The starting design is a 63-residue minibinder that lays two helices against a helical face of a PCRF domain-containing protein from Nitrospirales.

Target, possibly one domain of that protein: MDEQDLGVDKMSIDLKQHVQTLTEHMENFHQALETKAREIEISGGDQEIVGKLIMGTDAMKDSANIYLSWARHYVKLSDGGASEADEGEEDSADFQF

Starting binder: SNSAVLMEIVRLVIRYRKQVKSTFRKIKDLAVGPDDEEAEELIEEAEEELKERARRFLRFLFS

Computed backbone of the complex, before any changes:
């Protein structure tokens, strides 16, 4: 049907936009944490907190790639459900921080 | 003075968690439909994992 073709195009555009939004949230968060670390450093604040912020930001950046991988997985599922959800998702519940 | 900055970081983490949760849910609803029970369970697991990562980050920061 012509509506089905148009619906697939709109869904593809919406999914791409939401993946981009997710990426922007993660990048904005990372940037905000780095800015706070700079603010503490410049103000002569606790340098242990600055170090922890830098280390924690790197860890959160690494975890963002995991969420982006999950988002791409859902985009792949929209292409017909080929990944057999029964098989894989429960075994991957042990994400590390 | 560090207390105010640390509270701002907590607000950033909470906001980030909500933004990621909301966007994941939109992606799931578009990708597999709003009534897919297995996907709803998986999204809830992802939301819990995000919550735990945020909690561990804050615990590390305040340790």
């Amino acid at each position: 049907m012509d509506e089905q073709d148009l619906g697939v195009d709109k869904m593809s555009i919406d999914l791409k936009q939401h993946v981009q939004t997710l990426t922007e949230h993660m990048e904005n968060f990372h940037q905000a944490l780095e800015t706070k670390a700079r603010e503490i450093e410049i103000s002569g604040g606790d340098q242990e907190i600055v170090g922890k912020l830098i280390m924690g930001t790197d860890a959160m950046k690494d975890s963002a790639n995991i969420y982006l991988s999950w988002a791409r997985h859902y985009v792949k599922l929209s292409d017909g459900g080929a990944s057999e959800a029964d098989e894989g998702e429960e075994d991957s519940a042990d994400f590390q921080f | 003075s560090n207390s105010a900055v640390l509270m701002e970081i907590v607000r950033l983490v909470i906001r980030y968690r909500k933004q990621v949760k909301s966007t994941f849910r939109k992606i799931k609803d578009l990708a597999v439909g709003p009534d897919d029970e297995e996907a709803e369970e998986l999204i809830e697991e992802a939301e819990e994992e995000l919550k735990e990562r945020a909690r561990r980050f804050l615990r590390f920061l305040f340790s």

No experiment stands behind these structures or outcomes; all are predictions. Residues belong to the binder unless labelled as the target's.

Helix 1 sets Y16 against target M26 and F29, and I27 against target L15 and V19. Helix 2 places F57 over target G56. Each variant is built on and compared with the template, the best design so far, and its edits carry forward only if it improves on that design.

True or false: Y16D+I27A+F57N changes predicted binding very little. The original residues touch target F29, L15 and G56, respectively.

Prediction: False; binding deteriorates sharply, and the binder cannot be placed reliably. Stripping three large side chains from nonpolar patches probably removes too much packing.

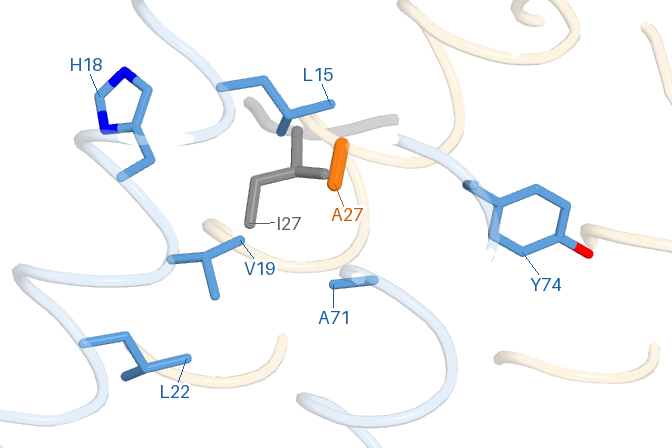
I27A near target L15, H18 and V19, with the old side chain gray, the new one orange and target residues blue. Throughout, dashed lines are the polar contacts of just the one model drawn; the discussion ignores those that don't recur across predictions.

Does Q19I+A31Y+A39Y weaken or strengthen the modelled grip? Q19 meets target H25; A31 touches target Y74, which A39 grazes.

Prediction: It weakens it greatly. Both tyrosines reach target Y74, but V20 leaves target L22 and M26, suggesting that added bulk shifts helix 1.

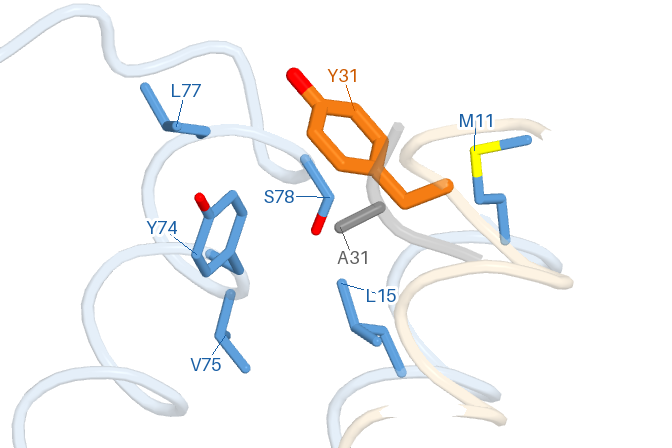
A31Y among target L15, Y74, L77 and S78.

Is R53E+R56W+F57N deleterious to predicted binding? R53 touches target S63, R56 has no lasting partner, and F57 covers target L33, G56 and M60.

Prediction: Yes, severely. E53 hydrogen-bonds to target S63, but N57 retains only target G56. Losing the ring's hydrophobic packing is a likely cost.

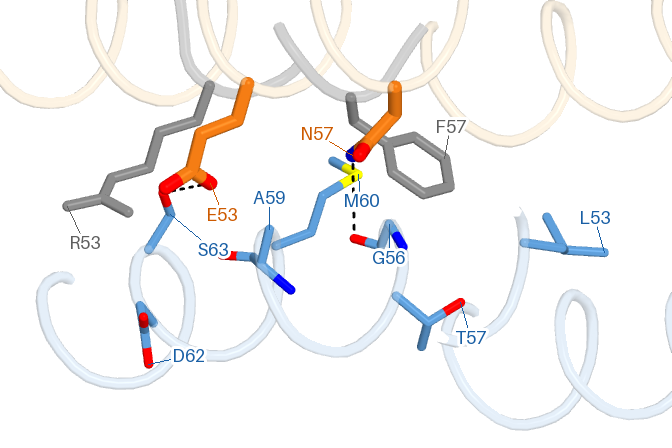
F57N and R53E beside target G56, M60 and S63.

True or false: D36N+L42V+A54L changes predicted binding very little. L42 grazes target W70 and Y74; the others lack steady contacts.

Prediction: False; binding improves, and this becomes the template. V42 settles against target W70 and L54 reaches target F29, while N36 stays free. Better coverage of these aromatic rings may explain the gain.

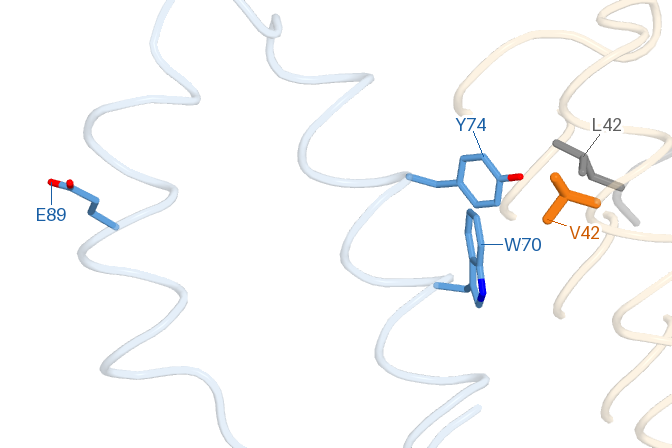
L42V near target W70 and Y74.

Does Y16I+F57Y+F60Q weaken or strengthen the modelled grip? Y16 touches target H25, M26 and F29; F57, target L33, G56 and M60; F60, target K52 and M55.

Prediction: It weakens it greatly. I16 trades target M26 for M60, Y57 keeps only target G56, and Q60 makes just a backbone hydrogen bond with target K52. Thinner nonpolar packing seems responsible.

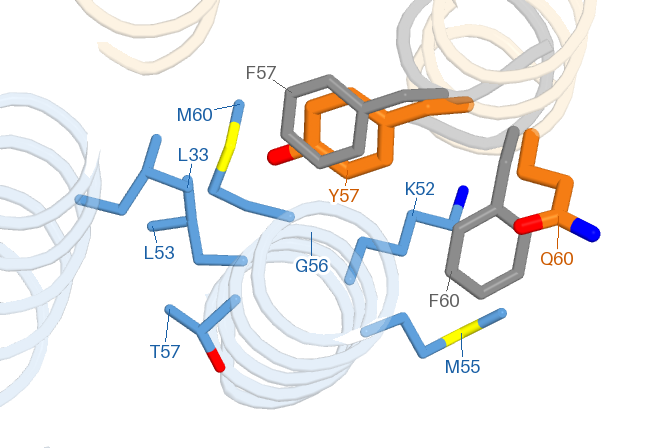
F57Y and F60Q near target K52, M55 and G56.

Is A39K+A46Y+F60E deleterious to predicted binding? The template's residues contact target Y74, Y67 and M55, respectively.

Prediction: No, it is neutral. Y46 spreads over target I66, Y67 and W70, hydrogen-bonding to the last, while E60 gives up target M55. Gain and loss may cancel.

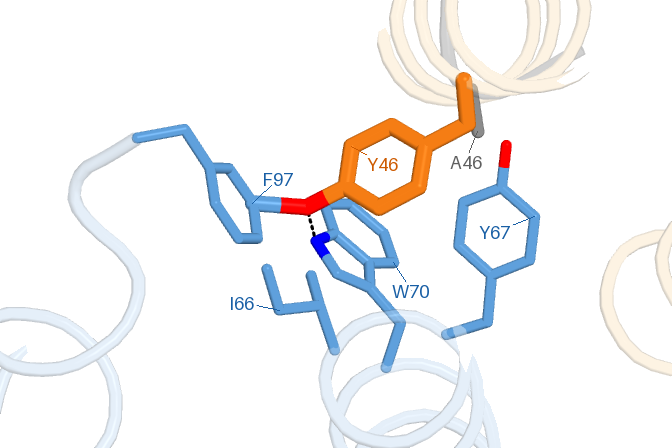
A46Y beside target I66, Y67 and W70.

True or false: F24L+L54V+F57R changes predicted binding very little. F24 meets target W70 and A71; L54, target F29; F57, the patch around target G56.

Prediction: False; binding deteriorates sharply, leaving no dependable arrangement. Shrinking two hydrophobic residues while putting a charge on a nonpolar patch probably undermines the core.

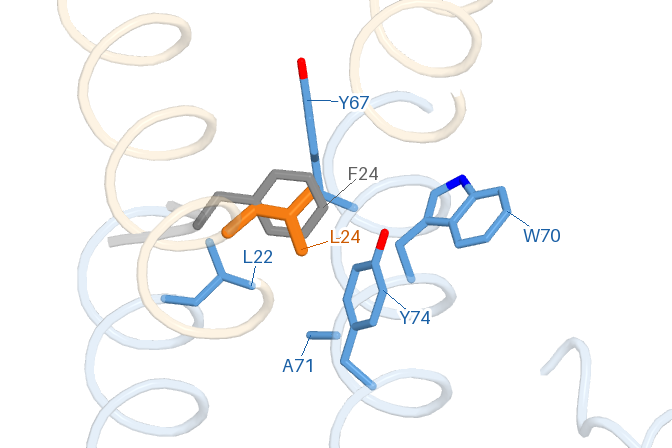
F24L near target Y67, W70 and A71.

Does L12I+V13L+A31N weaken or strengthen the modelled grip? L12 and V13 share target F29, and A31 touches target L15 and Y74.

Prediction: Neither; the grip is essentially unchanged. I12 and L13 still cover target F29, as suits conservative hydrophobic swaps. N31 merely brushes target Y74, apparently at little cost.

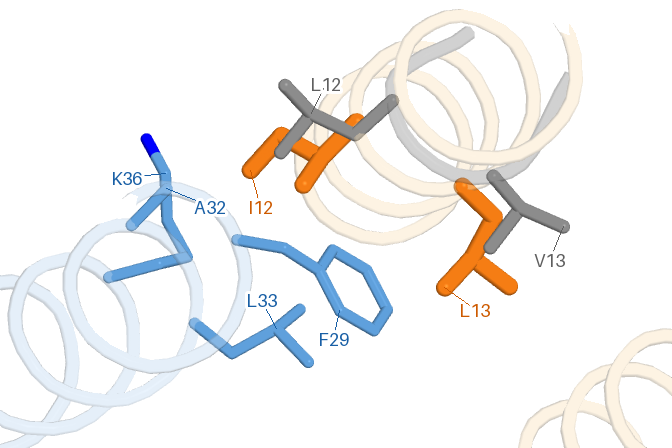
L12I and V13L beside target F29, A32 and L33.

Is I9T+Y16L+F60L deleterious to predicted binding? The original residues rest on target L53, F29 and M55, respectively.

Prediction: Yes, severely. T9 hardly reaches target L53, and F57 loses target M60. Both leucines keep their predecessors' partners but may bury less surface than rings do.

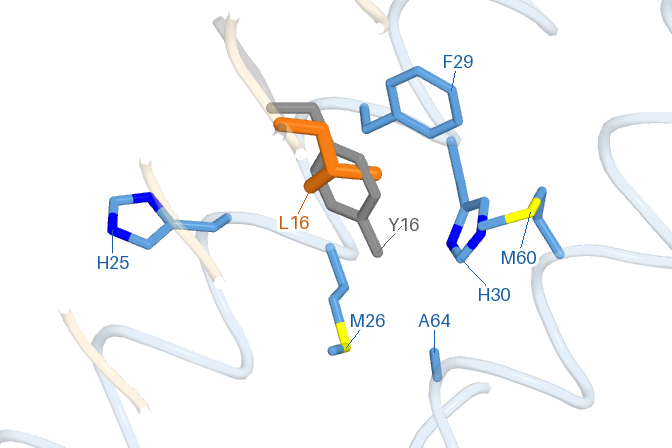
Y16L among target H25, M26 and F29.

True or false: R53K+L54F+F60Q changes predicted binding very little. These positions touch target S63, F29 and M55, respectively.

Prediction: False; binding deteriorates. F54 adds target M60, but Q60 sheds its packing and L50 loses a backbone hydrogen bond with target Y67. The losses may outweigh the addition.

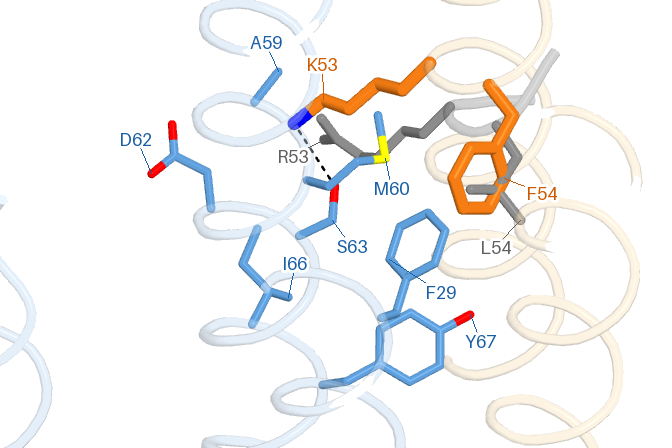
R53K and L54F near target F29, M60 and S63.

Does L30Q+A31S+E49L weaken or strengthen the modelled grip? L30 and A31 touch target L15; E49 grazes target Y67.

Prediction: Neither; it stays about the same. Q30 turns to target H18, S31 hydrogen-bonds to target Y74, and L49 lies against target Y67. The end of helix 1 seems to accept polar side chains.

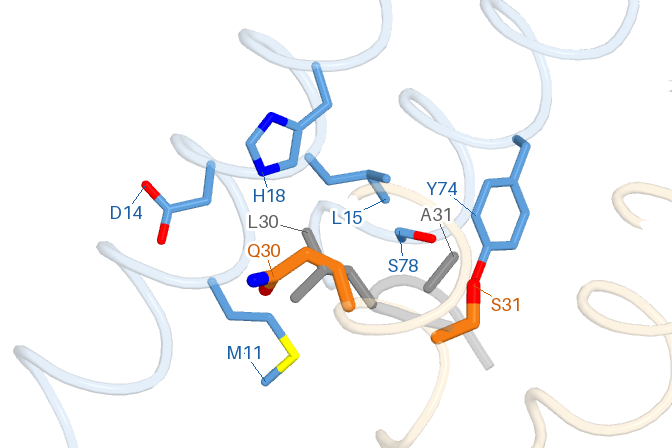
L30Q and A31S near target L15, H18 and Y74.

Is I27R+L50F+F57R deleterious to predicted binding? I27 nestles among target L15, V19 and L22; L50 meets target Y67; F57 covers target G56.

Prediction: Yes, severely, and no trustworthy complex emerges. Burying two charged arginines in hydrophobic sites is the likeliest problem.

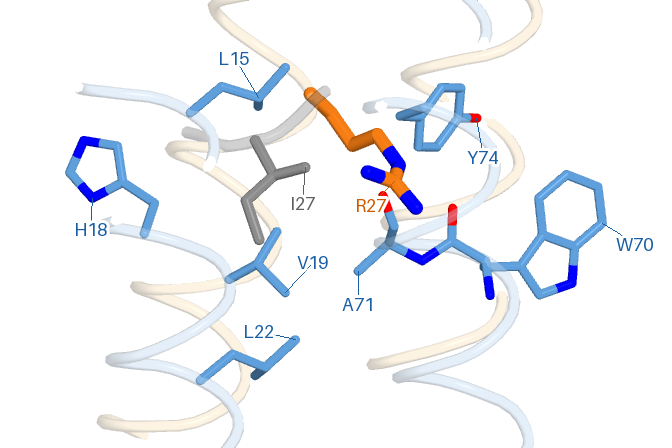
I27R, overlaid on the template's pose, among target L15, V19 and L22.

True or false: E8G+F24W+F57Y changes predicted binding very little. E8 forms a salt bridge with target K36, F24 touches target W70 and A71, and F57 covers target G56.

Prediction: False; binding deteriorates. Y57 keeps its partners, but the salt bridge disappears and W24 shifts to target Y67. Either could hurt, as could glycine's tendency to loosen helices.

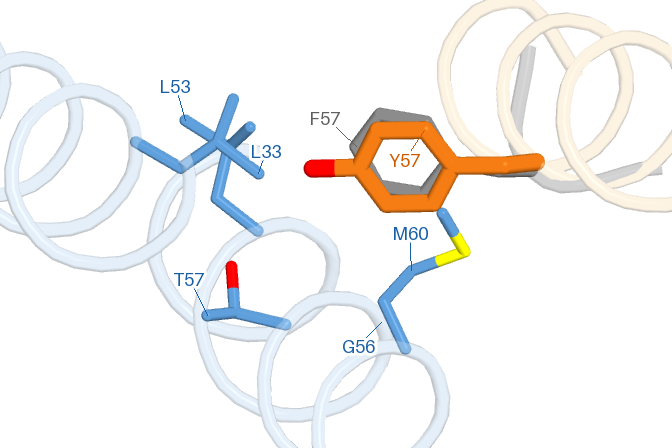
F57Y beside target L33, G56 and M60.

Does Y16F+K28R+A39E weaken or strengthen the modelled grip? Y16 lies against target H25, M26 and F29; the others touch target Y74.

Prediction: Neither; it is essentially unchanged. F16 and R28 keep those contacts, and E39 adds a hydrogen bond to target Y74. The hydroxyl of Y16 appears dispensable.

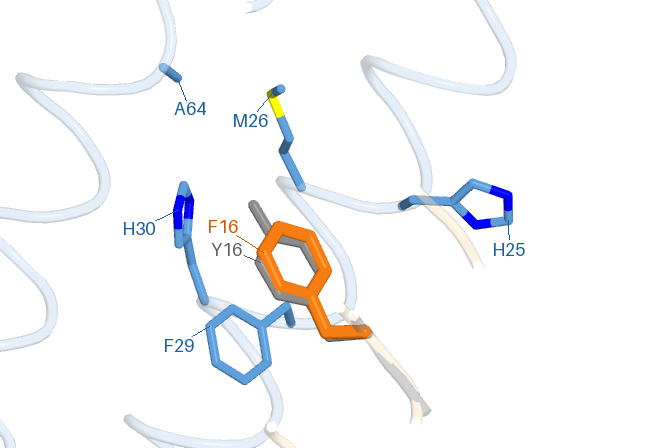
Y16F among target H25, M26 and F29.

Is T23F+V32N+E49Q deleterious to predicted binding? T23 meets target H18, T21 and L22; V32 touches target Y74; E49 grazes target Y67.

Prediction: Yes, deleterious. F23 exchanges target H18 for H25, which Y16 loses, and N32 only skims target Y74. The new ring may crowd helix 1.

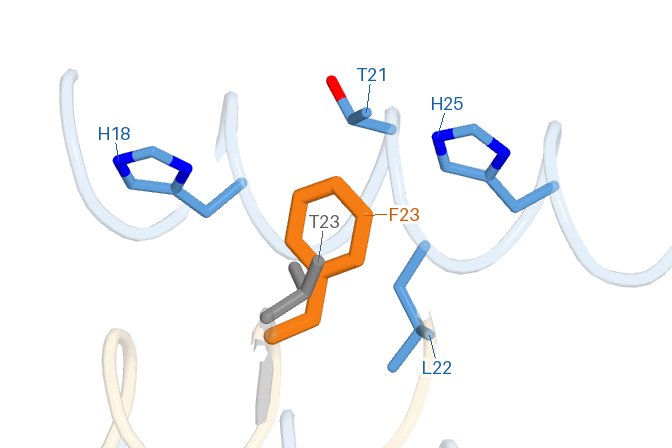
T23F near target H18, T21, L22 and H25, with the template overlaid on the variant's pose.

True or false: I9Y+L12W+L50I changes predicted binding very little. The original residues contact target L53, F29 and Y67, respectively.

Prediction: False; binding deteriorates sharply, although Y9 hydrogen-bonds to target T57 and both rings reach target L33. Their bulk may displace helix 1, since V20 loses target M26 and I27 loses target L22.

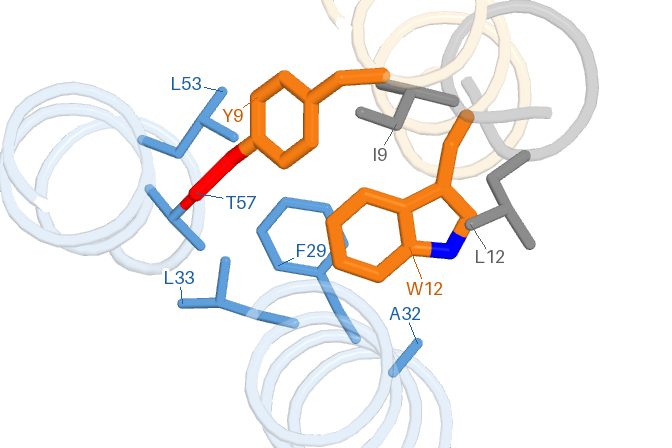
I9Y and L12W near target F29, L33 and T57.

Does L12R+Y16R+A46V weaken or strengthen the modelled grip? L12 and Y16 share target F29; A46 meets target Y67.

Prediction: It weakens it greatly. R16 hydrogen-bonds to target H25 and V46 adds target W70, but R16 leaves target M26 and R12 scarcely reaches target F29. Charges probably suit this oily patch poorly.

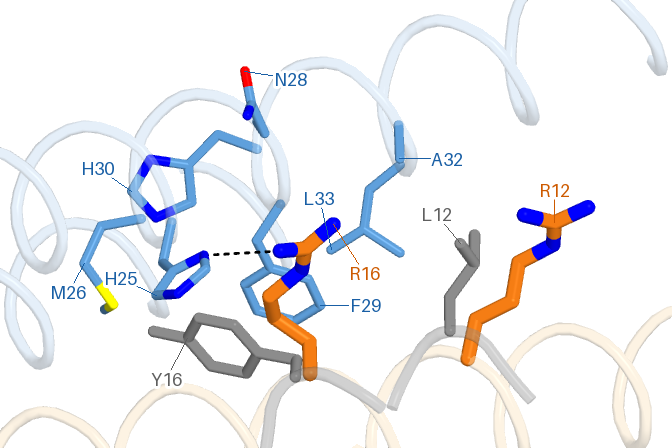
Y16R and L12R beside target H25, M26 and F29.

Is A46L+E47D+E49D deleterious to predicted binding? A46 touches target Y67, which E49 grazes; E47 has no steady partner.

Prediction: No; it is advantageous, and these edits are kept. L46 spans target Y67 and W70, D47 makes a backbone hydrogen bond with target Y67, and D49 remains peripheral. Leucine plausibly fills space beside the rings, though no edit is tested alone.

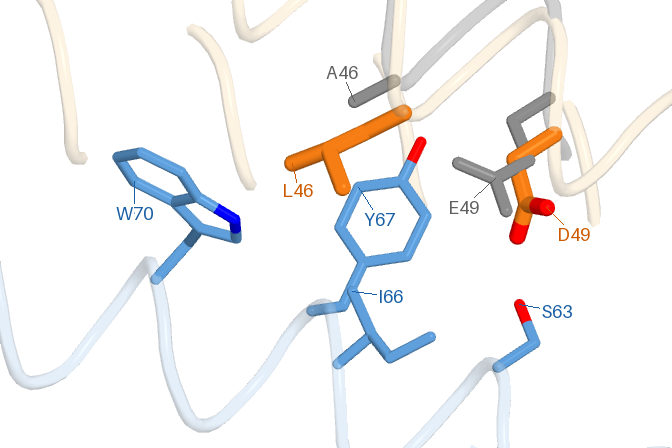
A46L and E49D near target I66, Y67 and W70.

The best design carries D36N+L42V+A46L+E47D+E49D+A54L. Its interface is confidently modelled, and it is predicted to bind far better than the start.

Final binder: SNSAVLMEIVRLVIRYRKQVKSTFRKIKDLAVGPDNEEAEEVIEELDEDLKERLRRFLRFLFS

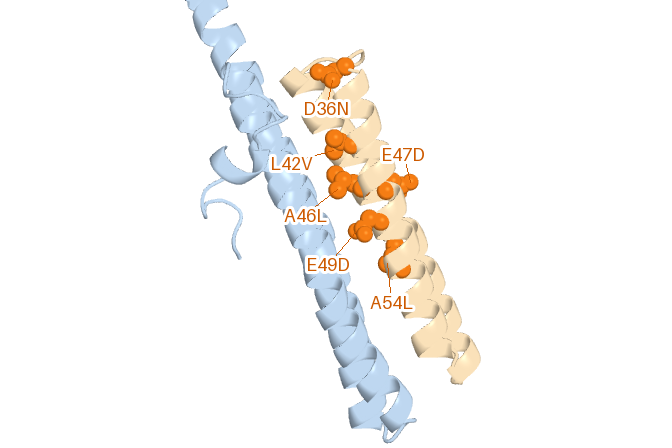
The final complex, with the target pale blue, the binder pale orange and changed side chains as orange spheres.

The predictions favor a closely fitted hydrophobic face, though the edits come in groups and individual roles are inferred. That face rests on tyrosine or phenylalanine at 16 against target M26 and F29, phenylalanine at 24 beside target W70, isoleucine at 27 among target L15, V19 and L22, and phenylalanine at 57 over target G56, where the lack of a side chain leaves room for a ring. The improved variants extend it with aliphatic residues against target aromatics: V42 and L46 on target W70, and L54 on target F29.

Polar residues are tolerated at edge positions 30, 31 and 39, and the salt bridge from E8 to target K36 looks worth keeping. The predictions disfavor charge at 12, 16, 27 or 57, loss of the ring at 16 or 57, and bulky aromatics at 9, 12, 23 or 31, even when they make new contacts.